Nanobody mutants against a YafQ family toxin

The starting design is a nanobody that sits on a mostly helical face of its target, a YafQ family toxin from a type II toxin-antitoxin system of Pseudomonadota.

Starting nanobody: EVQLVESGGGVVQPGGSLRLSCAASGFSIDDYVMYWYRQAAGIERELIASIFPFGKTDYVDSVKGRFTISRDNSENTMYLQMNSLRAEDTGLYYCAATPILRFGLGGPGYWGQGTLVTVSS

Target toxin: MAKRSFEMGNPFKRDLKKHYLALIGEAWTEVSDCLLNAKPIPQKYQDHPLQGDWVGFRDCHIKPDLVLIYKINDEAVELHRLATHSELFG

In silico complex, binder last:
Amino acid sequence: MAKRSFEMGNPFKRDLKKHYLALIGEAWTEVSDCLLNAKPIPQKYQDHPLQGDWVGFRDCHIKPDLVLIYKINDEAVELHRLATHSELFG
Amino acid sequence: EVQLVESGGGVVQPGGSLRLSCAASGFSIDDYVMYWYRQAAGIERELIASIFPFGKTDYVDSVKGRFTISRDNSENTMYLQMNSLRAEDTGLYYCAATPILRFGLGGPGYWGQGTLVTVSS
Repeated sequence: MAKRSFEMGNPFKRDLKKHYLALIGEAWTEVSDCLLNAKPIPQKYQDHPLQGDWVGFRDCHIKPDLVLIYKINDEAVELHRLATHSELFG
Repeated sequence: EVQLVESGGGVVQPGGSLRLSCAASGFSIDDYVMYWYRQAAGIERELIASIFPFGKTDYVDSVKGRFTISRDNSENTMYLQMNSLRAEDTGLYYCAATPILRFGLGGPGYWGQGTLVTVSS
């Protein structure tokens, strides 16, 4: 039984149009399992807190240049962005 | 109330065609991977086709080139066009769905009741 559930808004849905094929694979399978079941994300996905405009959010890498921005809010995993560094910061 | 309801099954001659529909209610299919499974008598249910949000499709070899999966998000409905039907295609056809975000974390979360396809020999 999953301990959490995903929530997503329109920005994340727009990112999915560009990047949904990246969810097919080992990285998303492992990261999503960890997020839904409140397990530590493996270090290879570079999970870390964000600063600045994104303080309170976390970043992890689904691919080396594809970043998931998310926030844990009790039992919700809020999915905010799934995008490249250029799309997020460029 | 979440439901998947298949329709379009029936009796058809070998070489014939059928179009199955899977109407979803209680949720939007926009963010779901949709599937067709089939089950022949005495055999486990097998996945035969899948369609992802935004259009990626996959098929098992035995139906590739003969069957086409499609979706119409505005009608909240998935379809299976079955051409060049064979006796081996006889069985109960189920639609199924899982959220794209849970893909790879287990089998489909929602299932229909099935629609029967009989290819007379």

Residues are numbered sequentially along each chain, not by an antibody scheme. In the binder's CDR1 loop, D31 rests on target M8 and forms a salt bridge with target K13. In CDR2, F52, F54 and K56 together cover target L16, K17, Y20, L21 and I24. In CDR3, L101 lies among target F6, M8, F12, W28 and L79, while F103 meets target I24 and L105 meets target D33.

All structures and binding outcomes here are a computer model's predictions, not measurements. Each mutant is made from, and compared with, the best design so far, called the working design.

Q: Binder P53, in CDR2, only grazes target Y20. What does P53R do?

A: Predicted binding is sharply reduced, and the starting design stays. The mutant has no reliable pose from which to read contacts. Proline may hold CDR2 in a useful shape, or the long, charged arginine may not fit.

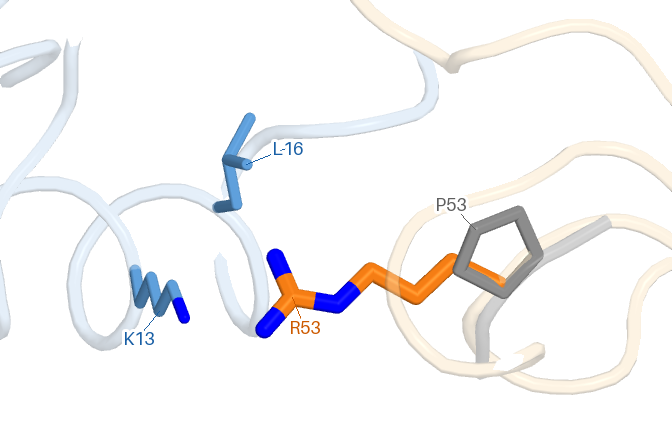
P53R laid onto the earlier pose, with the old side chain gray, the new one orange, and target K13 and L16 blue. The close-ups each come from a single predicted structure, whose polar contacts are dashed; only those that persist from model to model count as bonds in the text.

Q: Binder F54 lies against target L16, K17 and Y20. How does F54Y fare?

A: The modelled interface improves, and this mutant becomes the working design. Y54 keeps the same partners, while binder K56 gains packing and a backbone hydrogen bond with target Y20. Tyrosine preserves the ring, and its hydroxyl may help the loop settle against the helix.

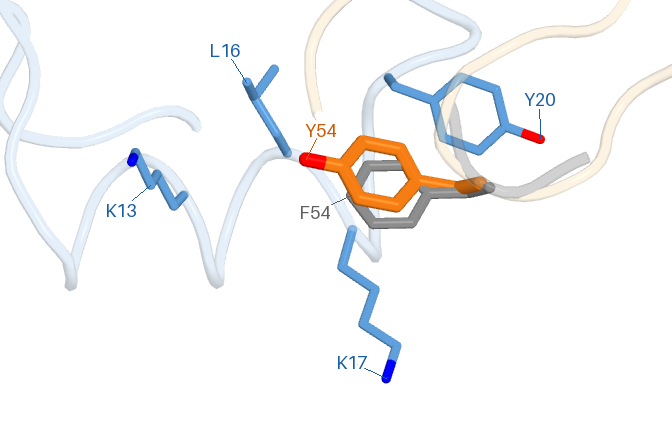
F54Y with target K13, L16, K17 and Y20.

Q: Binder L105, in CDR3, rests on target T29 and D33. What follows from L105Y?

A: The mutant ranks far lower and is dropped. The model cannot place it with confidence. A large, rigid ring may be harder to accommodate against this helix than leucine.

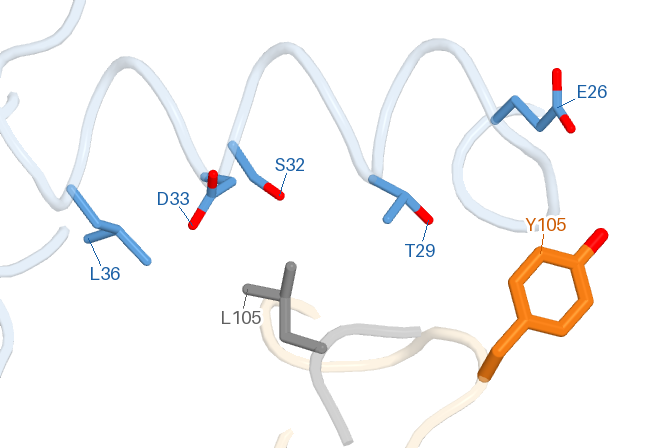
L105Y laid onto the earlier pose, near target T29, S32, D33 and L36.

Q: Binder R102, in CDR3, just brushes target L36. What is the effect of R102L?

A: Predicted binding is improved, so R102L joins F54Y in the working design. L102 packs against target F6. The likely benefit is that a little-used charged side chain gives way to a hydrophobic one, extending the nonpolar contact around binder L101.

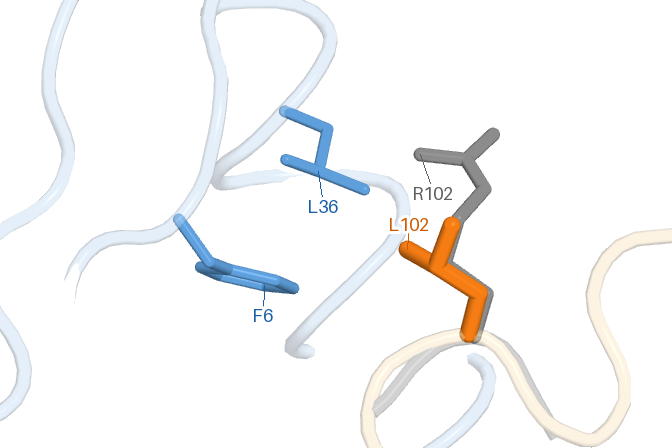
R102L with target F6 and L36.

Q: With L102 in place, binder L105 still touches target T29 and D33. How does L105Y fare in this background?

A: It ranks lower, and leucine stays. This time there is a pose: Y105 contacts target D33 and L36 and hydrogen bonds to N37, but leaves T29. The new bond apparently does not make up for leucine's fit.

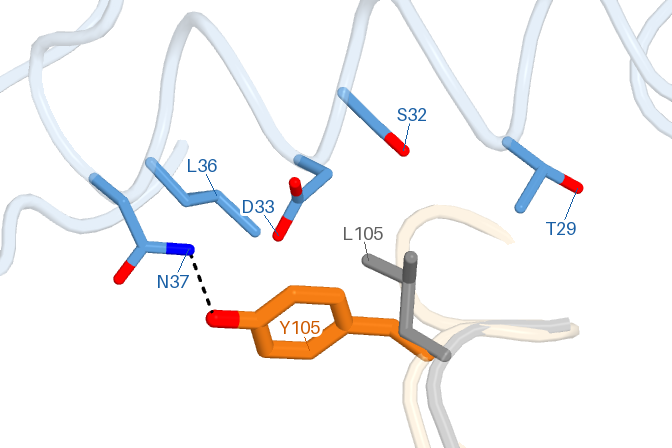
L105Y with target T29, S32, D33, L36 and N37.

Q: Binder G55, in CDR2, makes only faint contact with target Y20. What happens with G55N?

A: The modelled interface deteriorates, so glycine is kept. N55 finds no steady partner, and binder K56 loses its backbone hydrogen bond to target Y20. Glycine allows backbone shapes that other residues adopt less easily, and this loop may need one.

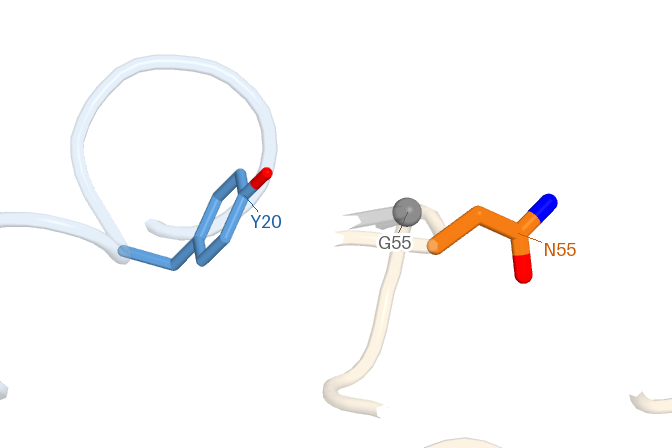
G55N beside target Y20.

Q: Binder L101 contacts target F6, M8, F12 and L79 and makes a backbone hydrogen bond to W28. What does L101F do?

A: The mutant is expected to be a much weaker binder and is set aside. No dependable pose emerges. Phenylalanine is also hydrophobic, so its greater size and flat shape are the probable trouble in this pocket.

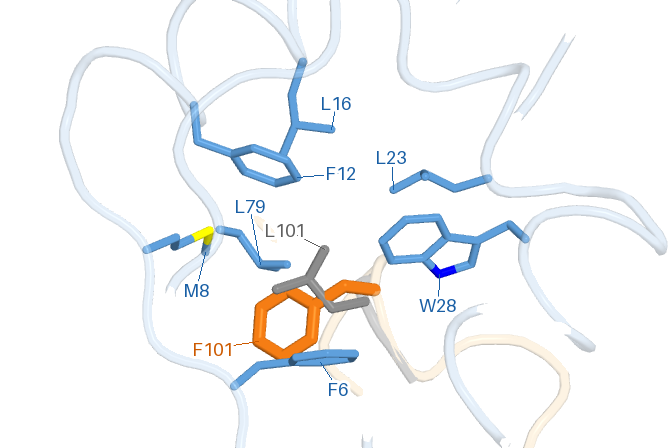
L101F among target F6, M8, F12, W28 and L79.

Q: Binder G104, in CDR3, lightly touches target T29. How does G104Y compare?

A: Predicted binding is reduced, and the working design stands. Y104 packs against target T29 and S32, but binder L101 loses target F12 and binder L105 loses target D33. Making room for the ring seems to shift its neighbours.

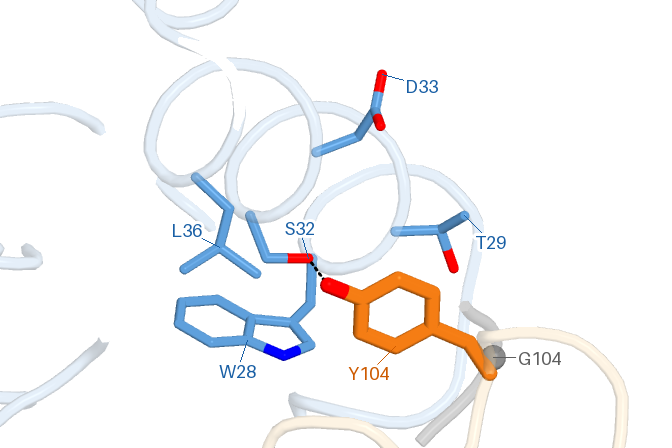
G104Y with target W28, T29, S32, D33 and L36.

Q: G55F puts an aromatic ring where the binder's glycine skims target Y20. What is the result?

A: This mutant ranks lower and is not kept. F55 makes no lasting target contact, and the backbone hydrogen bond from binder K56 to target Y20 again disappears. The same loss with polar and nonpolar side chains suggests a problem of loop shape.

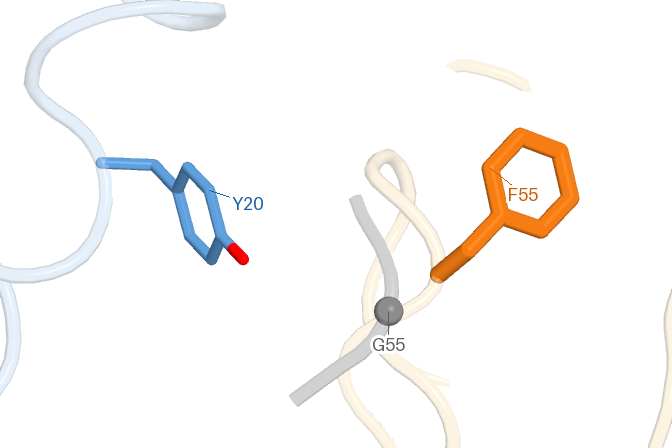
G55F beside target Y20.

Q: Binder I100, in CDR3, sits against target L23. What comes of I100W?

A: Predicted binding is greatly reduced, so isoleucine stays. The model finds no convincing placement. Tryptophan's double ring may be too bulky here, and could disturb the adjacent binder L101.

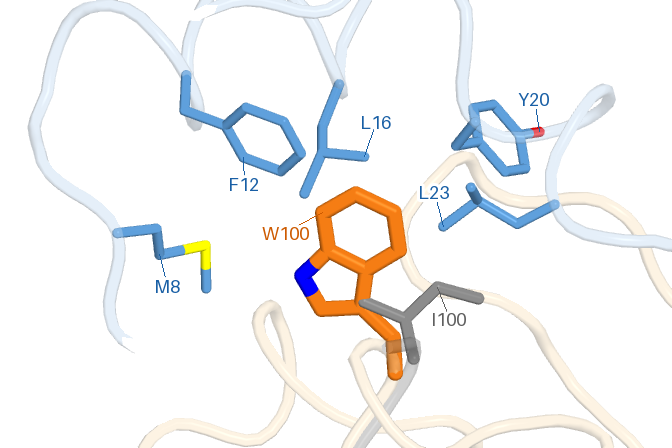
I100W laid onto the earlier pose, near target M8, F12, L16, Y20 and L23.

Q: G104I adds a branched side chain where the binder's glycine grazes target T29. How does it rank?

A: It ranks far lower and is discarded. There is no trustworthy pose to inspect. Isoleucine branches right next to the backbone, which may crowd the target or restrict the bend of CDR3.

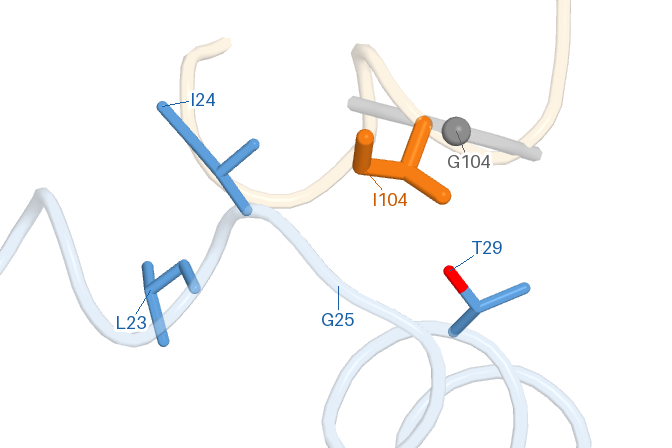
G104I with target L23, I24, G25 and T29.

Q: Binder F52, in CDR2, spans target Y20 and I24. What does F52I do?

A: The modelled interface deteriorates badly, and phenylalanine is retained. I52 reaches Y20 but not I24. Binder K56 loses target L21 and I24 and trades its backbone hydrogen bond to Y20 for another hydrogen bond to that residue. Although binder F103 gains contact with Y20, the ring at 52 seems necessary to seat CDR2 across the whole patch.

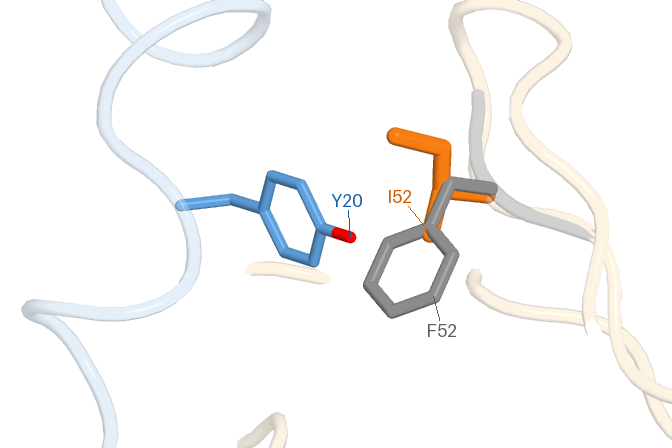
F52I beside target Y20, with the old binder laid onto the new pose.

Q: G55V places a small branched residue at the binder's glancing contact with target Y20. What happens?

A: A weaker binder is expected, so G55 remains. V55 touches Y20 just as faintly, and the contacts do not explain the result. A backbone preference for glycine would fit all three replacements.

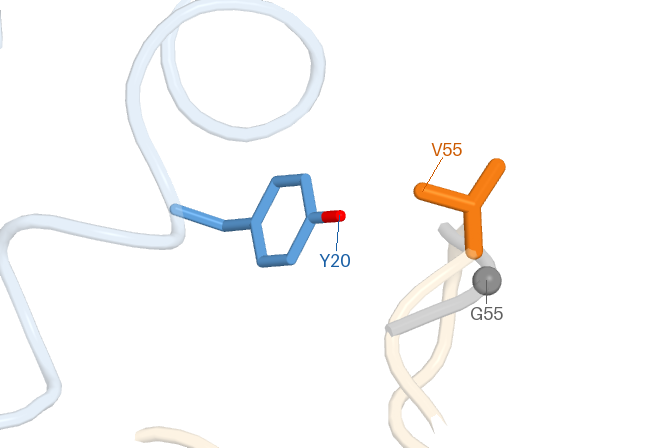
G55V beside target Y20.

Q: Binder F103, in CDR3, leans on target I24. What is the effect of F103I?

A: The mutant ranks higher, and the working design now carries F54Y/R102L/F103I. I103 packs against target L23 instead, and binder I100 gains contact with target Y20. The smaller side chain may let CDR3 nestle closer.

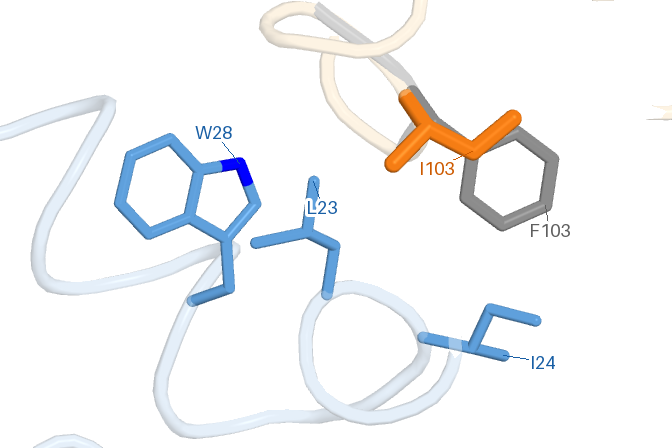
F103I with target L23, I24 and W28.

Q: Binder G104 still has only marginal contact with target T29. How does the small, polar G104S fare?

A: Predicted binding is reduced, and glycine stays. S104 packs against target T29 and hydrogen bonds to S32, but binder L105 loses target T29, S32 and D33. Taken with tyrosine and isoleucine, this suggests that even a small side chain here upsets the loop's fit.

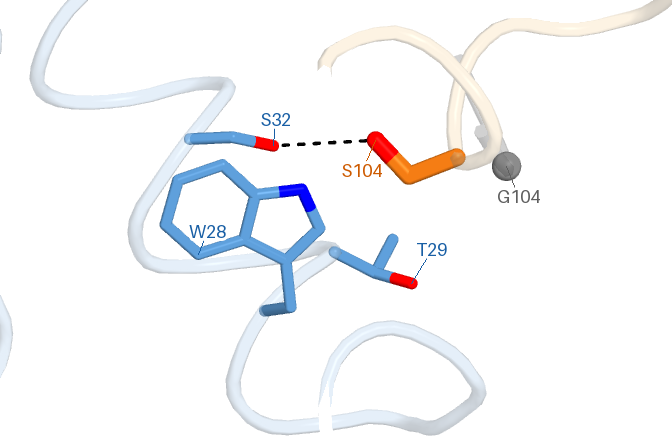
G104S with target W28, T29 and S32.

Q: With I103 present, binder F52 still covers target Y20 and I24. What does F52I do now?

A: It again ranks far lower and is dropped. I52 keeps only Y20. Binder K56 loses target I24 and its backbone hydrogen bond to Y20, and binder I100 also comes away from Y20. The aromatic ring probably supports the seating of both loops.

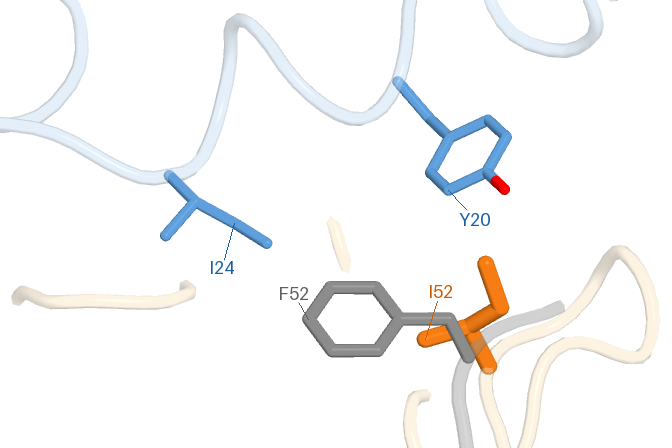
F52I with target Y20 and I24.

Q: Binder L101 lies among target F6, M8, F12, W28 and L79, with a backbone hydrogen bond to W28. What follows from L101E?

A: The mutant is expected to bind far more weakly, and leucine is kept. Its position on the target is uncertain. Burying a charged carboxylate in a nonpolar pocket, away from water, is likely to be costly.

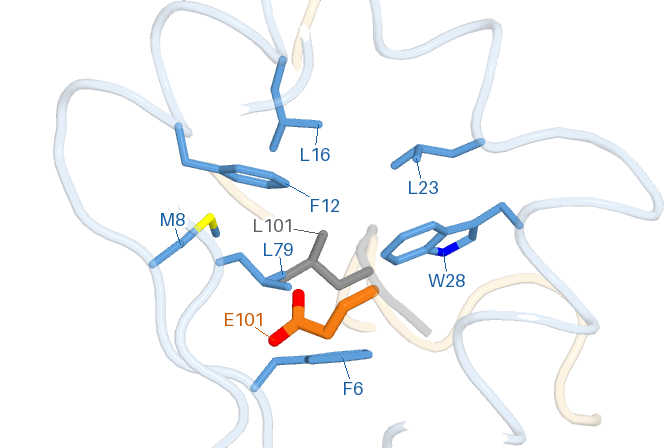
L101E laid onto the earlier pose, among target F6, M8, F12, W28 and L79.

The best design of the series is F54Y/R102L/F103I, which ranks far higher than the start and has a confidently predicted interface.

Its sequence: EVQLVESGGGVVQPGGSLRLSCAASGFSIDDYVMYWYRQAAGIERELIASIFPYGKTDYVDSVKGRFTISRDNSENTMYLQMNSLRAEDTGLYYCAATPILLIGLGGPGYWGQGTLVTVSS

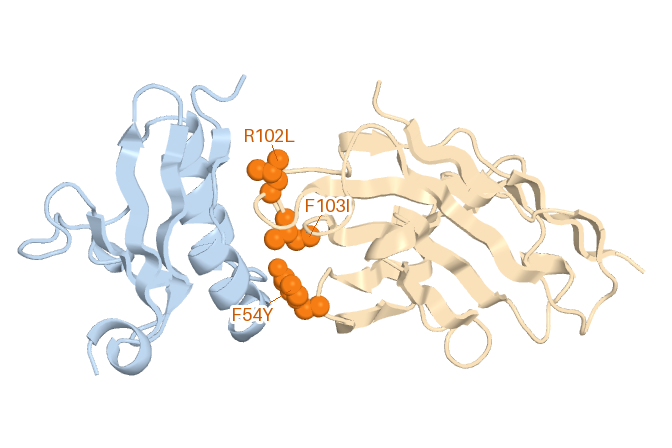
The whole final complex, with the target pale blue, the binder pale orange, and the side chains changed by F54Y/R102L/F103I as orange spheres.

Against this target, the predictions favor a run of medium-sized aliphatic side chains in CDR3. Binder L101 is central, filling the pocket of target F6, M8, F12, W28 and L79 and making a backbone hydrogen bond to W28. Around it, I100 meets target Y20 and L23, L102 meets target F6, I103 meets target L23, and L105 lies along target T29, S32 and D33.

In CDR2 they favor aromatic rings, with F52 on target Y20 and I24 and Y54 on target L16, K17 and Y20. Binder K56 adds packing on target Y20, L21 and I24 and a backbone hydrogen bond to Y20. In CDR1, D31 keeps its salt bridge to target K13, though no mutant tests its value.

The predictions argue against aromatic bulk at binder positions 100, 101, 103 and 105, glutamate at 101, arginine at 102, and loss of the ring at 52. They also favor keeping binder P53, G55 and G104, which hardly touch the target but probably shape the loops that do.